# Designing an antibody Fv against a DUF4258 protein

Our target is a DUF4258 domain-containing protein from a Candidatus Woesearchaeota archaeon: MKFSNIIIEDKIKEKILTKHRVEAEEIKRVLLSNPLVLRAKYERYMAIGKDEIYLTIIFESKKDITSIITAYHSSEAQIKLYKKKKF

Our starting Fv, numbered sequentially along each chain, is: VH: QVQLVQSGAEVKKPGASVKVSCETSGYTFDDYDMSWVRQAPGHGLEWMGWISDFLGETNYAQKLQGRVTMTTDTSTSTAYMELRSLRSDDTAVYYCARDELGGYRLDYWGQGTLVTVSS VL: DIQMTQSPSSVSASVGDRVTITCRASQGISYLLAWFQHKPGKAPKLLIYAADILQSGVPSRFSGSGSGTDFTLTISSLQPEDFATYYCQQTVSSPTTFGQGTRLEIK

Backbone model:
């Protein structure tokens, strides 16, 4: 899945930084790293990827627009999913 | 430590409504969805729907569409499921379950709430 | 909707036995399948996610395999505490659906 139009609203960016210590540039780098992506209904997705650390990113994707909902450091379970299914 | 604590058992008459609560602790509430699953006596597990707190988005099982409402209160980290127009075949144990993504991984569950519908 | 069919409906086995439970999806679900253990009076417990990944804290005697439509849960050496009903769940599409359950009885 390619990400060409990533939107992180200021309110979301501030929440992710304060609650999870994740910066907007880290989110963008992980999305561009060819992450493992799972889809839920209503165009909701979970991406798991590694730049320097593992991040999990929840987003919506509509009409080539990627809207970030939240992001956080990946859990052990999510890292296991990535390692076992990404290859 | 992740915990999901549900409200107590309820006895209802046909046509009434029930609202079950699920109070959570030990994780960031708005990072996860909440699924609701029920089990009628002598039957297996039946998924009822999920709610995503951030957007207020819901997805209900088709057979329950129109009778179920799922809500959250982020300030108390609590999820709610209301089932209306109760029938005898709604007698079941109702569970809330923390949901990583739209039903994908239901890793922590509440203790269950028995709802009995009888005339 | 995707239907999940478990086999057998029940099984009786002795401590130390190898037990195999199968789950068949009505259409391809890739690896998006979970297994649960459910004991009377308790909440369901997640055992396996993504077909073959063991949930943290679950004993290593439990394992999962399969992809596509045919999946298996294996208990390599049955213990007394493994008496329960087991459910598979497809997690690829809404509505997520569970199998009808397999009751495991200890001889």
């Amino acid at each position: 899945m390619k990400f060409s139009n990533i939107i992180i609203e200021d309110k979301i960016k501030e929440k992710i930084l304060t609650k999870h210590r994740v910066e907007a540039e880290e989110i963008k780098r992980v999305l561009l790293s060819n992450p493992l992506v799972l889809r839920a209904k209503y165009e909701r997705y979970m991406a798991i990827g590694k730049d320097e650390i593992y991040l999990t990113i929840i987003f919506e994707s509509k009409k080539d627009i990627t809207s970030i909902i939240t992001a956080y450091h990946s859990s052990e379970a999510q890292i296991k999913l990535y390692k076992k299914k990404k290859f | 430590q992740v915990q999901l604590v549900q409200s107590g058992a309820e006895v209802k008459k046909p046509g009434a409504s029930v609202k079950v609560s699920c109070e959570t602790s030990g994780y960031t509430f708005d990072d996860y969805d909440m699924s609701w699953v029920r089990q009628a006596p002598g039957h297996g597990l039946e998924w009822m729907g999920w709610i995503s707190d951030f957007l207020g988005e819901t997805n209900y099982a088709q057979k329950l569409q129109g009778r179920v409402t799922m809500t959250t209160d982020t300030s108390t980290s609590t999820a709610y499921m209301e089932l209306r127009s109760l029938r005898s075949d709604d007698t079941a144990v109702y569970y809330c379950a923390r949901d990583e993504l739209g039903g994908y991984r239901l890793d922590y569950w509440g203790q269950g709430t028995l709802v009995t519908v009888s005339s | 909707d995707i239907q999940m069919t478990q086999s057998p409906s029940s099984v009786s086995a002795s401590v130390g036995d190898r037990v195999t439970i199968t789950c068949r999806a009505s259409q391809g679900i890739s690896y998006l399948l979970a297994w649960f253990q459910h004991k009377p009076g308790k909440a369901p417990k997640l055992l396996i996610y993504a077909a073959d990944i063991l949930q943290s804290g679950v004993p290593s005697r439990f394992s999962g395999s399969g992809s596509g439509t045919d999946f298996t849960l294996t208990i390599s050496s049955l213990q007394p505490e493994d008496f329960a009903t087991y459910y598979c769940q497809q997690t690829v599409s809404s509505p997520t659906t569970f199998g009808q359950g397999t009751r495991l009885e200890i001889k």

Every structure and every change in binding we discuss is computed rather than measured.

## Step 1: VH D30M/VL A50S

We begin with VH D30M/VL A50S, and predicted affinity falls sharply. In our template, the best design so far, VH D30 forms salt bridges with target K15 and K19, while the VL A50 backbone hydrogen-bonds to target K85. The variant cannot be placed reliably. Losing the charge may matter, but we cannot separate the mutations.

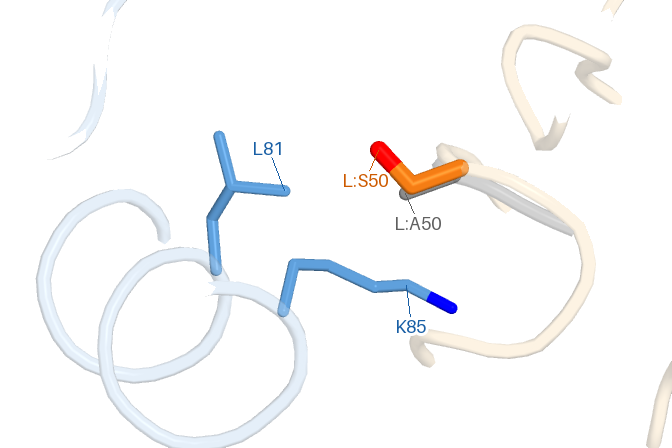
VL A50S, laid onto the earlier pose near target L81 and K85, with the old side chain gray, the new one orange and target residues blue. Each close-up shows one of several predicted models, with close polar atoms joined by dashes; the text goes by what most predictions agree on, which may be fewer bonds.

## Step 2: VH F54L/VL V92A

With VH F54L/VL V92A, computed binding goes up. The phenylalanine rests against target I12 and I69, whereas the smaller leucine meets target T70. VL 92 has no lasting contact either way, which points tentatively to VH 54. Although VH D30 loses target K15 and VH L101 loses target M46, this becomes our template.

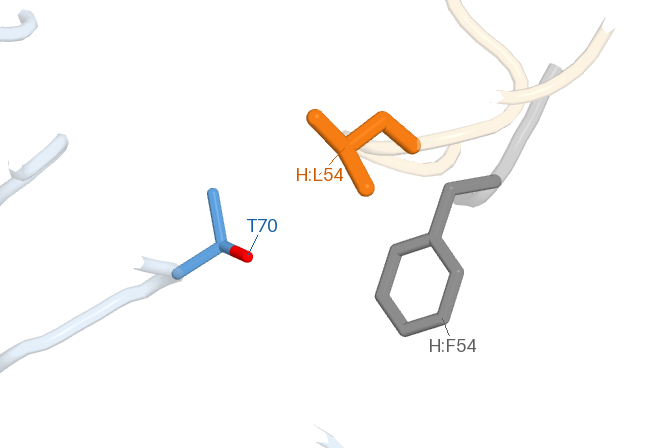
VH F54L beside target T70, with the old binder laid onto the new pose.

## Step 3: VH N59M/L101Y and VL I53Y

Next come VH N59M/L101Y and VL I53Y, and the modelled interface deteriorates badly. Beforehand, VH N59 grazes target Y42, VH L101 sits against target Y72, and VL I53 nestles among target K80, L81 and K84. Bulky rings may crowd those aliphatic sites, though we have no trustworthy pose to check.

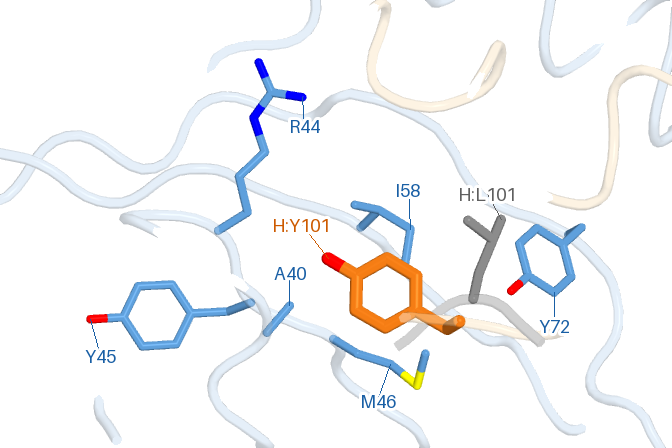
VH L101Y among target A40, M46, I58 and Y72.

## Step 4: VH D30T/VL Y49E

The VH D30T/VL Y49E variant is predicted to bind much more weakly. VH 30 gives up only a faint contact with target K19. VL Y49, however, lies against target A77 and hydrogen-bonds to its backbone, while glutamate merely brushes target L81. Losing that tyrosine is a plausible cause, although VH L54 also leaves target T70.

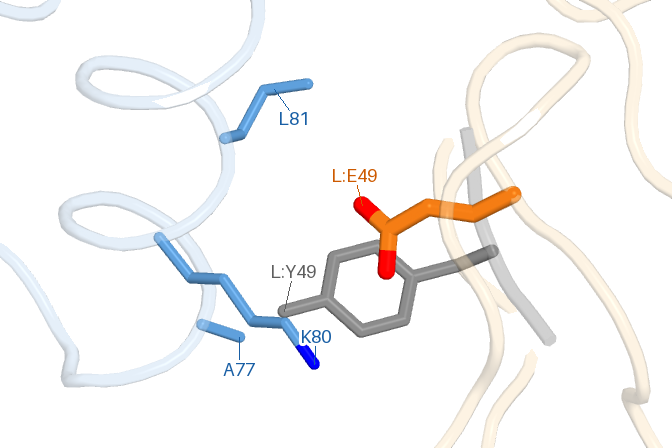
VL Y49E near target A77, K80 and L81.

## Step 5: VH Y104I and VL Y31F/L32S

Now take VH Y104I and VL Y31F/L32S: predicted affinity falls. VH 104 moves from target K41 to L81, and VL F31 keeps the tyrosine's contacts with target L38 and K85 while adding L81. VL S32 loses the leucine's hold on target L38. A small polar side chain probably covers that hydrophobic spot poorly.

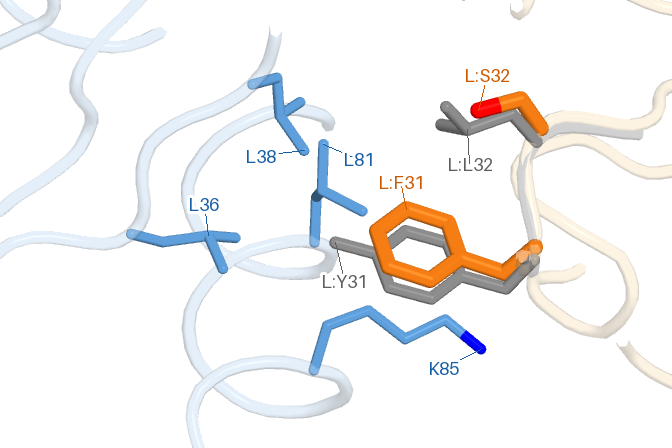
VL Y31F/L32S with target L36, L38, L81 and K85.

## Step 6: VH Y104F/VL Y31R

VH Y104F/VL Y31R sends computed binding down steeply. VH 104 trades target K41 for L38 and L81. At VL 31, a ring lying against target L38 and K85 becomes an arginine that hardly reaches K84. The pose shifts, and VH E57 loses its salt bridge with target R44. Positive charge may well be unwelcome beside this lysine-rich helix.

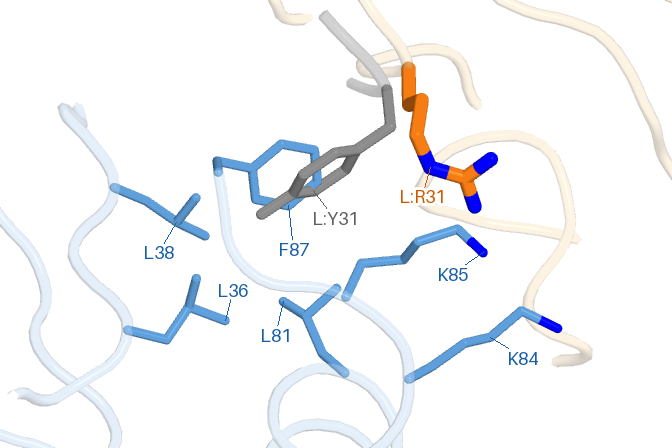
VL Y31R with target L38, L81, K84 and K85.

## Step 7: VH L54Y/Y104I/R105Y

With VH L54Y/Y104I/R105Y, the modelled interface improves, and we carry all three forward. Where leucine simply touches target T70, VH Y54 also hydrogen-bonds to it, lies along target K15 and K19, and makes a backbone hydrogen bond to K15. Tyrosine offers both a ring for the lysines' hydrocarbon stems and a polar tip.

VH I104 leaves target K41 for hydrophobic L38 and M46, while VH Y105 stays on target A77 and sheds a positive charge. Elsewhere, VH D31 gains a salt bridge with target K19, and VH G102 pairs backbone to backbone with target K41. The credit belongs to the combination.

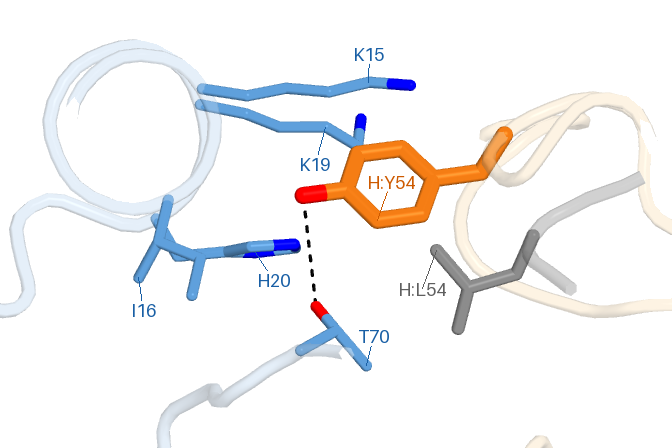
VH L54Y among target K15, K19, H20 and T70.

## Step 8: VL Y31F/S93G

VL Y31F/S93G leaves predicted affinity essentially unchanged, so we keep the template. The phenylalanine retains target K85 and adds L38 and L81, while VL 93 has no stable partner before or after. The hydroxyl at VL 31 seems dispensable, which strengthens our suspicion of VL L32S in step 5.

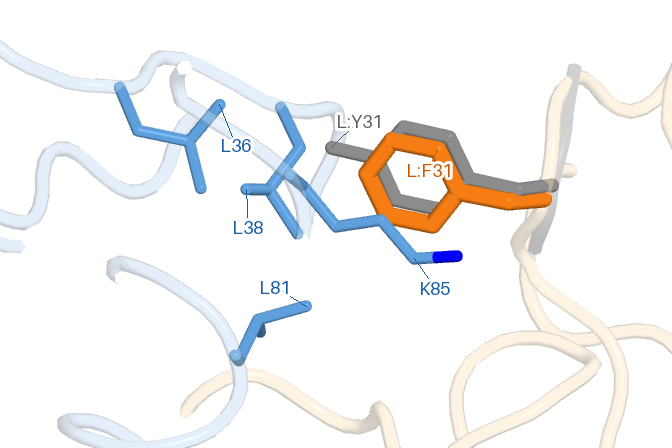
VL Y31F beside target L36, L38, L81 and K85.

## Step 9: VH T28L/VL D52Y

After VH T28L/VL D52Y, computed binding goes far down, and no dependable pose emerges. In the template, VH T28 only skims target K19, but VL D52 forms a salt bridge with target K85. Replacing that acid with a large neutral ring looks like the costlier change.

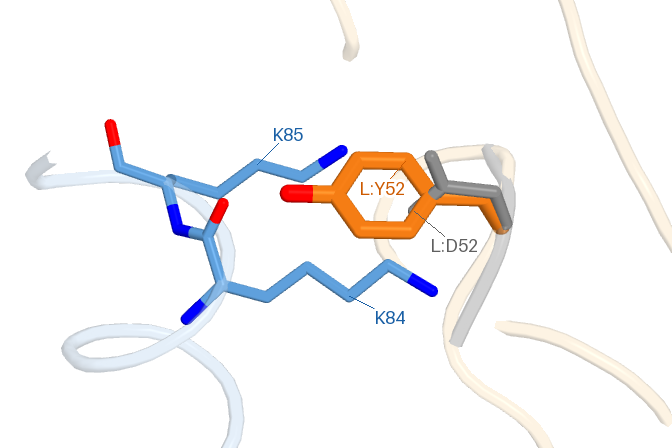
VL D52Y, laid onto the earlier pose near target K84 and K85.

## Step 10: VH D33N/G102E and VL Y49K

Combine VH D33N/G102E with VL Y49K, and predicted affinity falls a long way. The new pose is uncertain, so we reason from the template. Asparagine removes the charge that pairs VH D33 with target K41, and glutamate adds bulk where the VH G102 backbone bonds to that same residue. Lysine replaces the VL ring on target A77. Any of these could hurt.

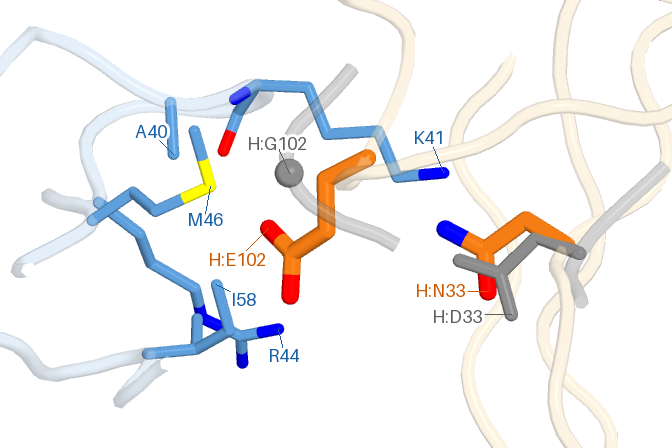
VH D33N/G102E, laid onto the earlier pose near target A40, K41, R44 and M46.

## Step 11: VH Y54L/G102A

The VH Y54L/G102A design is predicted to bind more weakly. Leucine touches target I69 and T70 but lacks the tyrosine's hydrogen bonds. Alanine reaches target M46, but the backbone bond to target K41 disappears, as does the salt bridge between VH D31 and target K19. The new hydrophobic contacts apparently fail to repay those polar losses.

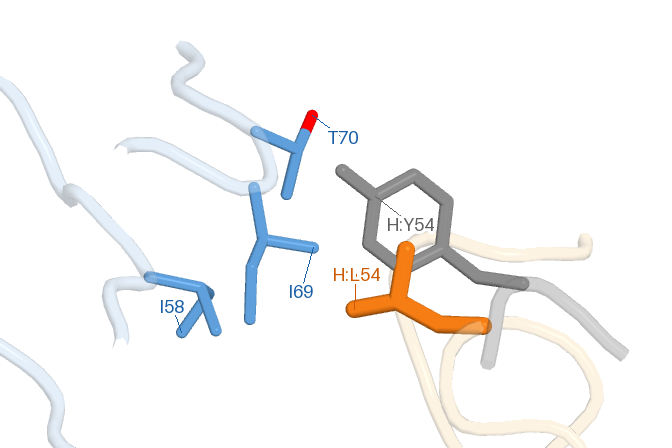
VH Y54L near target I58, I69 and T70, with the old binder laid onto the new pose.

## Step 12: VH Y54F/VL D52E

For VH Y54F/VL D52E, the modelled interface deteriorates severely. VH F54 keeps only its packing against target K15, losing K19, T70 and the hydrogen bonds. The longer VL E52 pairs with target K84 instead of K85, and VL A50 loses its backbone bond to K85. Both mutations are conservative, so precise geometry seems to matter at one site or both.

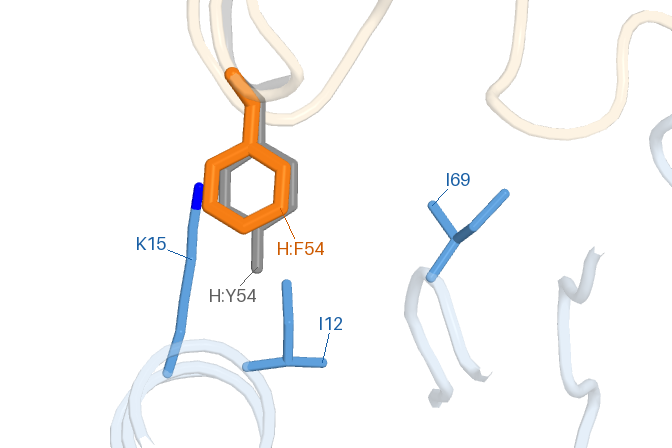
VH Y54F near target I12, K15 and I69, with the old binder laid onto the new pose.

## Step 13: VH D31S/L55G

We turn to VH D31S/L55G, and computed binding goes down. Serine exchanges a salt bridge with target K19 for glancing contacts with H20 and Y72, and glycine gives up target I69. VH Y54 now meets I69 and leaves target K15 and K19, suggesting that its neighbours help position it.

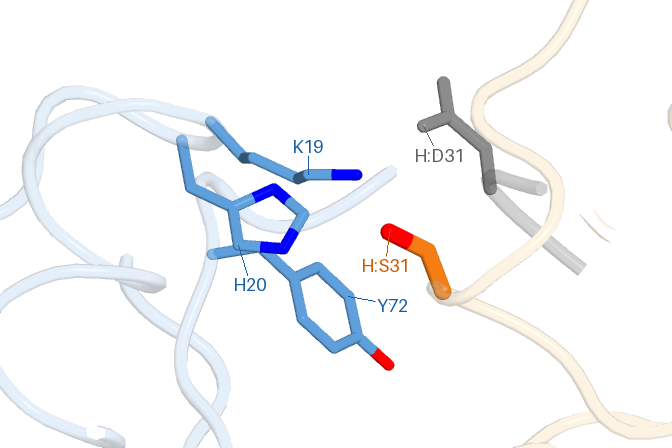
VH D31S with target K19, H20 and Y72.

## Step 14: VH D99W and VL D52Q/A92Y

With VH D99W and VL D52Q/A92Y, predicted affinity falls drastically. The template's VH D99 and VL D52 form salt bridges with target K41 and K85 respectively, while VL A92 scarcely meets target R39. We get no credible pose, but neutralizing both acids is a likely liability.

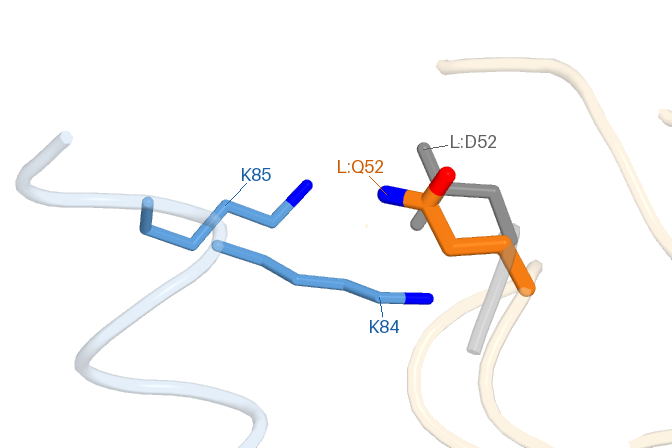
VL D52Q beside target K84 and K85.

## Step 15: VH D99W/VL A50Q

VH D99W/VL A50Q is predicted to bind far more weakly, again without a reliable pose. Tryptophan removes the acid facing target K41, and glutamine enlarges a residue whose backbone bonds to target K85. VH D99W is a recurring suspect, but so is enlarging VL A50, as in step 1, and neither is tested alone.

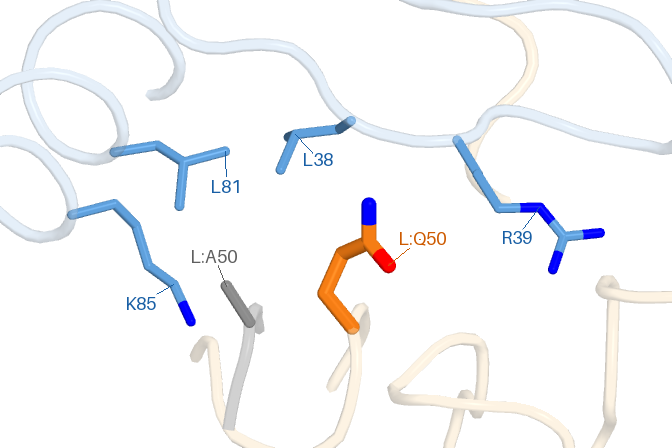
VL A50Q with target L38, R39, L81 and K85.

## Step 16: VH G56D/VL S30D

We introduce VH G56D/VL S30D, and predicted affinity rises, so both mutations stay. VL S30 has no regular partner, but aspartate there forms a salt bridge with target R39. VL L32 also gains target L38, although VH E100 loses a backbone bond to target K41. VH 56 makes no persistent contact in either form. The new bridge is the likeliest explanation, though added negative charge may help more generally.

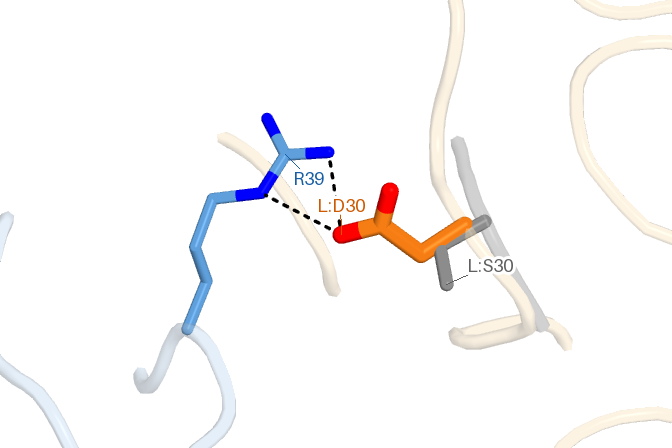
VL S30D beside target R39.

## What this target wants from a binder

Our best design comes from step 16 and carries VH F54Y/G56D/Y104I/R105Y and VL S30D/V92A. It is predicted to bind much more tightly than the start: VH: QVQLVQSGAEVKKPGASVKVSCETSGYTFDDYDMSWVRQAPGHGLEWMGWISDYLDETNYAQKLQGRVTMTTDTSTSTAYMELRSLRSDDTAVYYCARDELGGIYLDYWGQGTLVTVSS VL: DIQMTQSPSSVSASVGDRVTITCRASQGIDYLLAWFQHKPGKAPKLLIYAADILQSGVPSRFSGSGSGTDFTLTISSLQPEDFATYYCQQTASSPTTFGQGTRLEIK

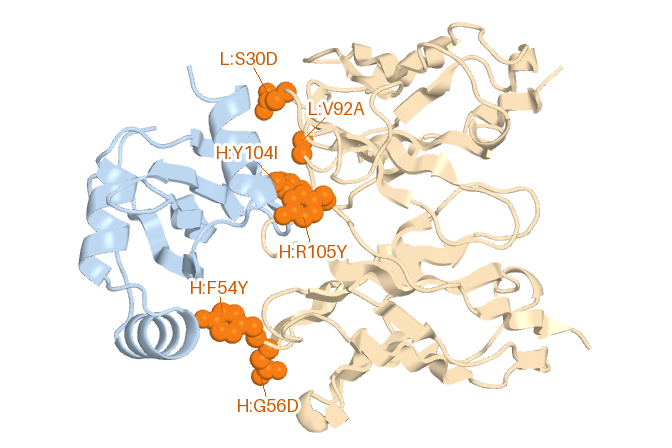
The whole final complex, with the target pale blue, the binder pale orange and side chains that differ from the start as orange spheres.

So what do the predictions favor? First, acids facing the target's basic residues: VH D30 and D31 at target K19, VH D33 and D99 at target K41, VH E57 at target R44, VL D30 at target R39, and VL D52 at target K85.

Second, they favor tyrosines that both pack and hydrogen-bond: VH Y54 around target K15 and T70, VH Y105 at target S75 and A77, and the framework residue VL Y49 at target A77. At VL 31, either tyrosine or phenylalanine appears acceptable.

Third, they favor aliphatic packing, with VH L55 on target I69, VH L101 on target Y72, VH I104 on target M46, VL L32 on target L38, and VL I53 on target L81. Small residues seem to suit VH 102 and VL 50, where the backbone makes the bond.

Because the mutations come in groups, these preferences remain inferences. Together, the predictions argue against removing or lengthening paired acids, adding positive charge beside the target's lysines, stripping away hydrophobic side chains, and crowding the places where the backbone approaches the target.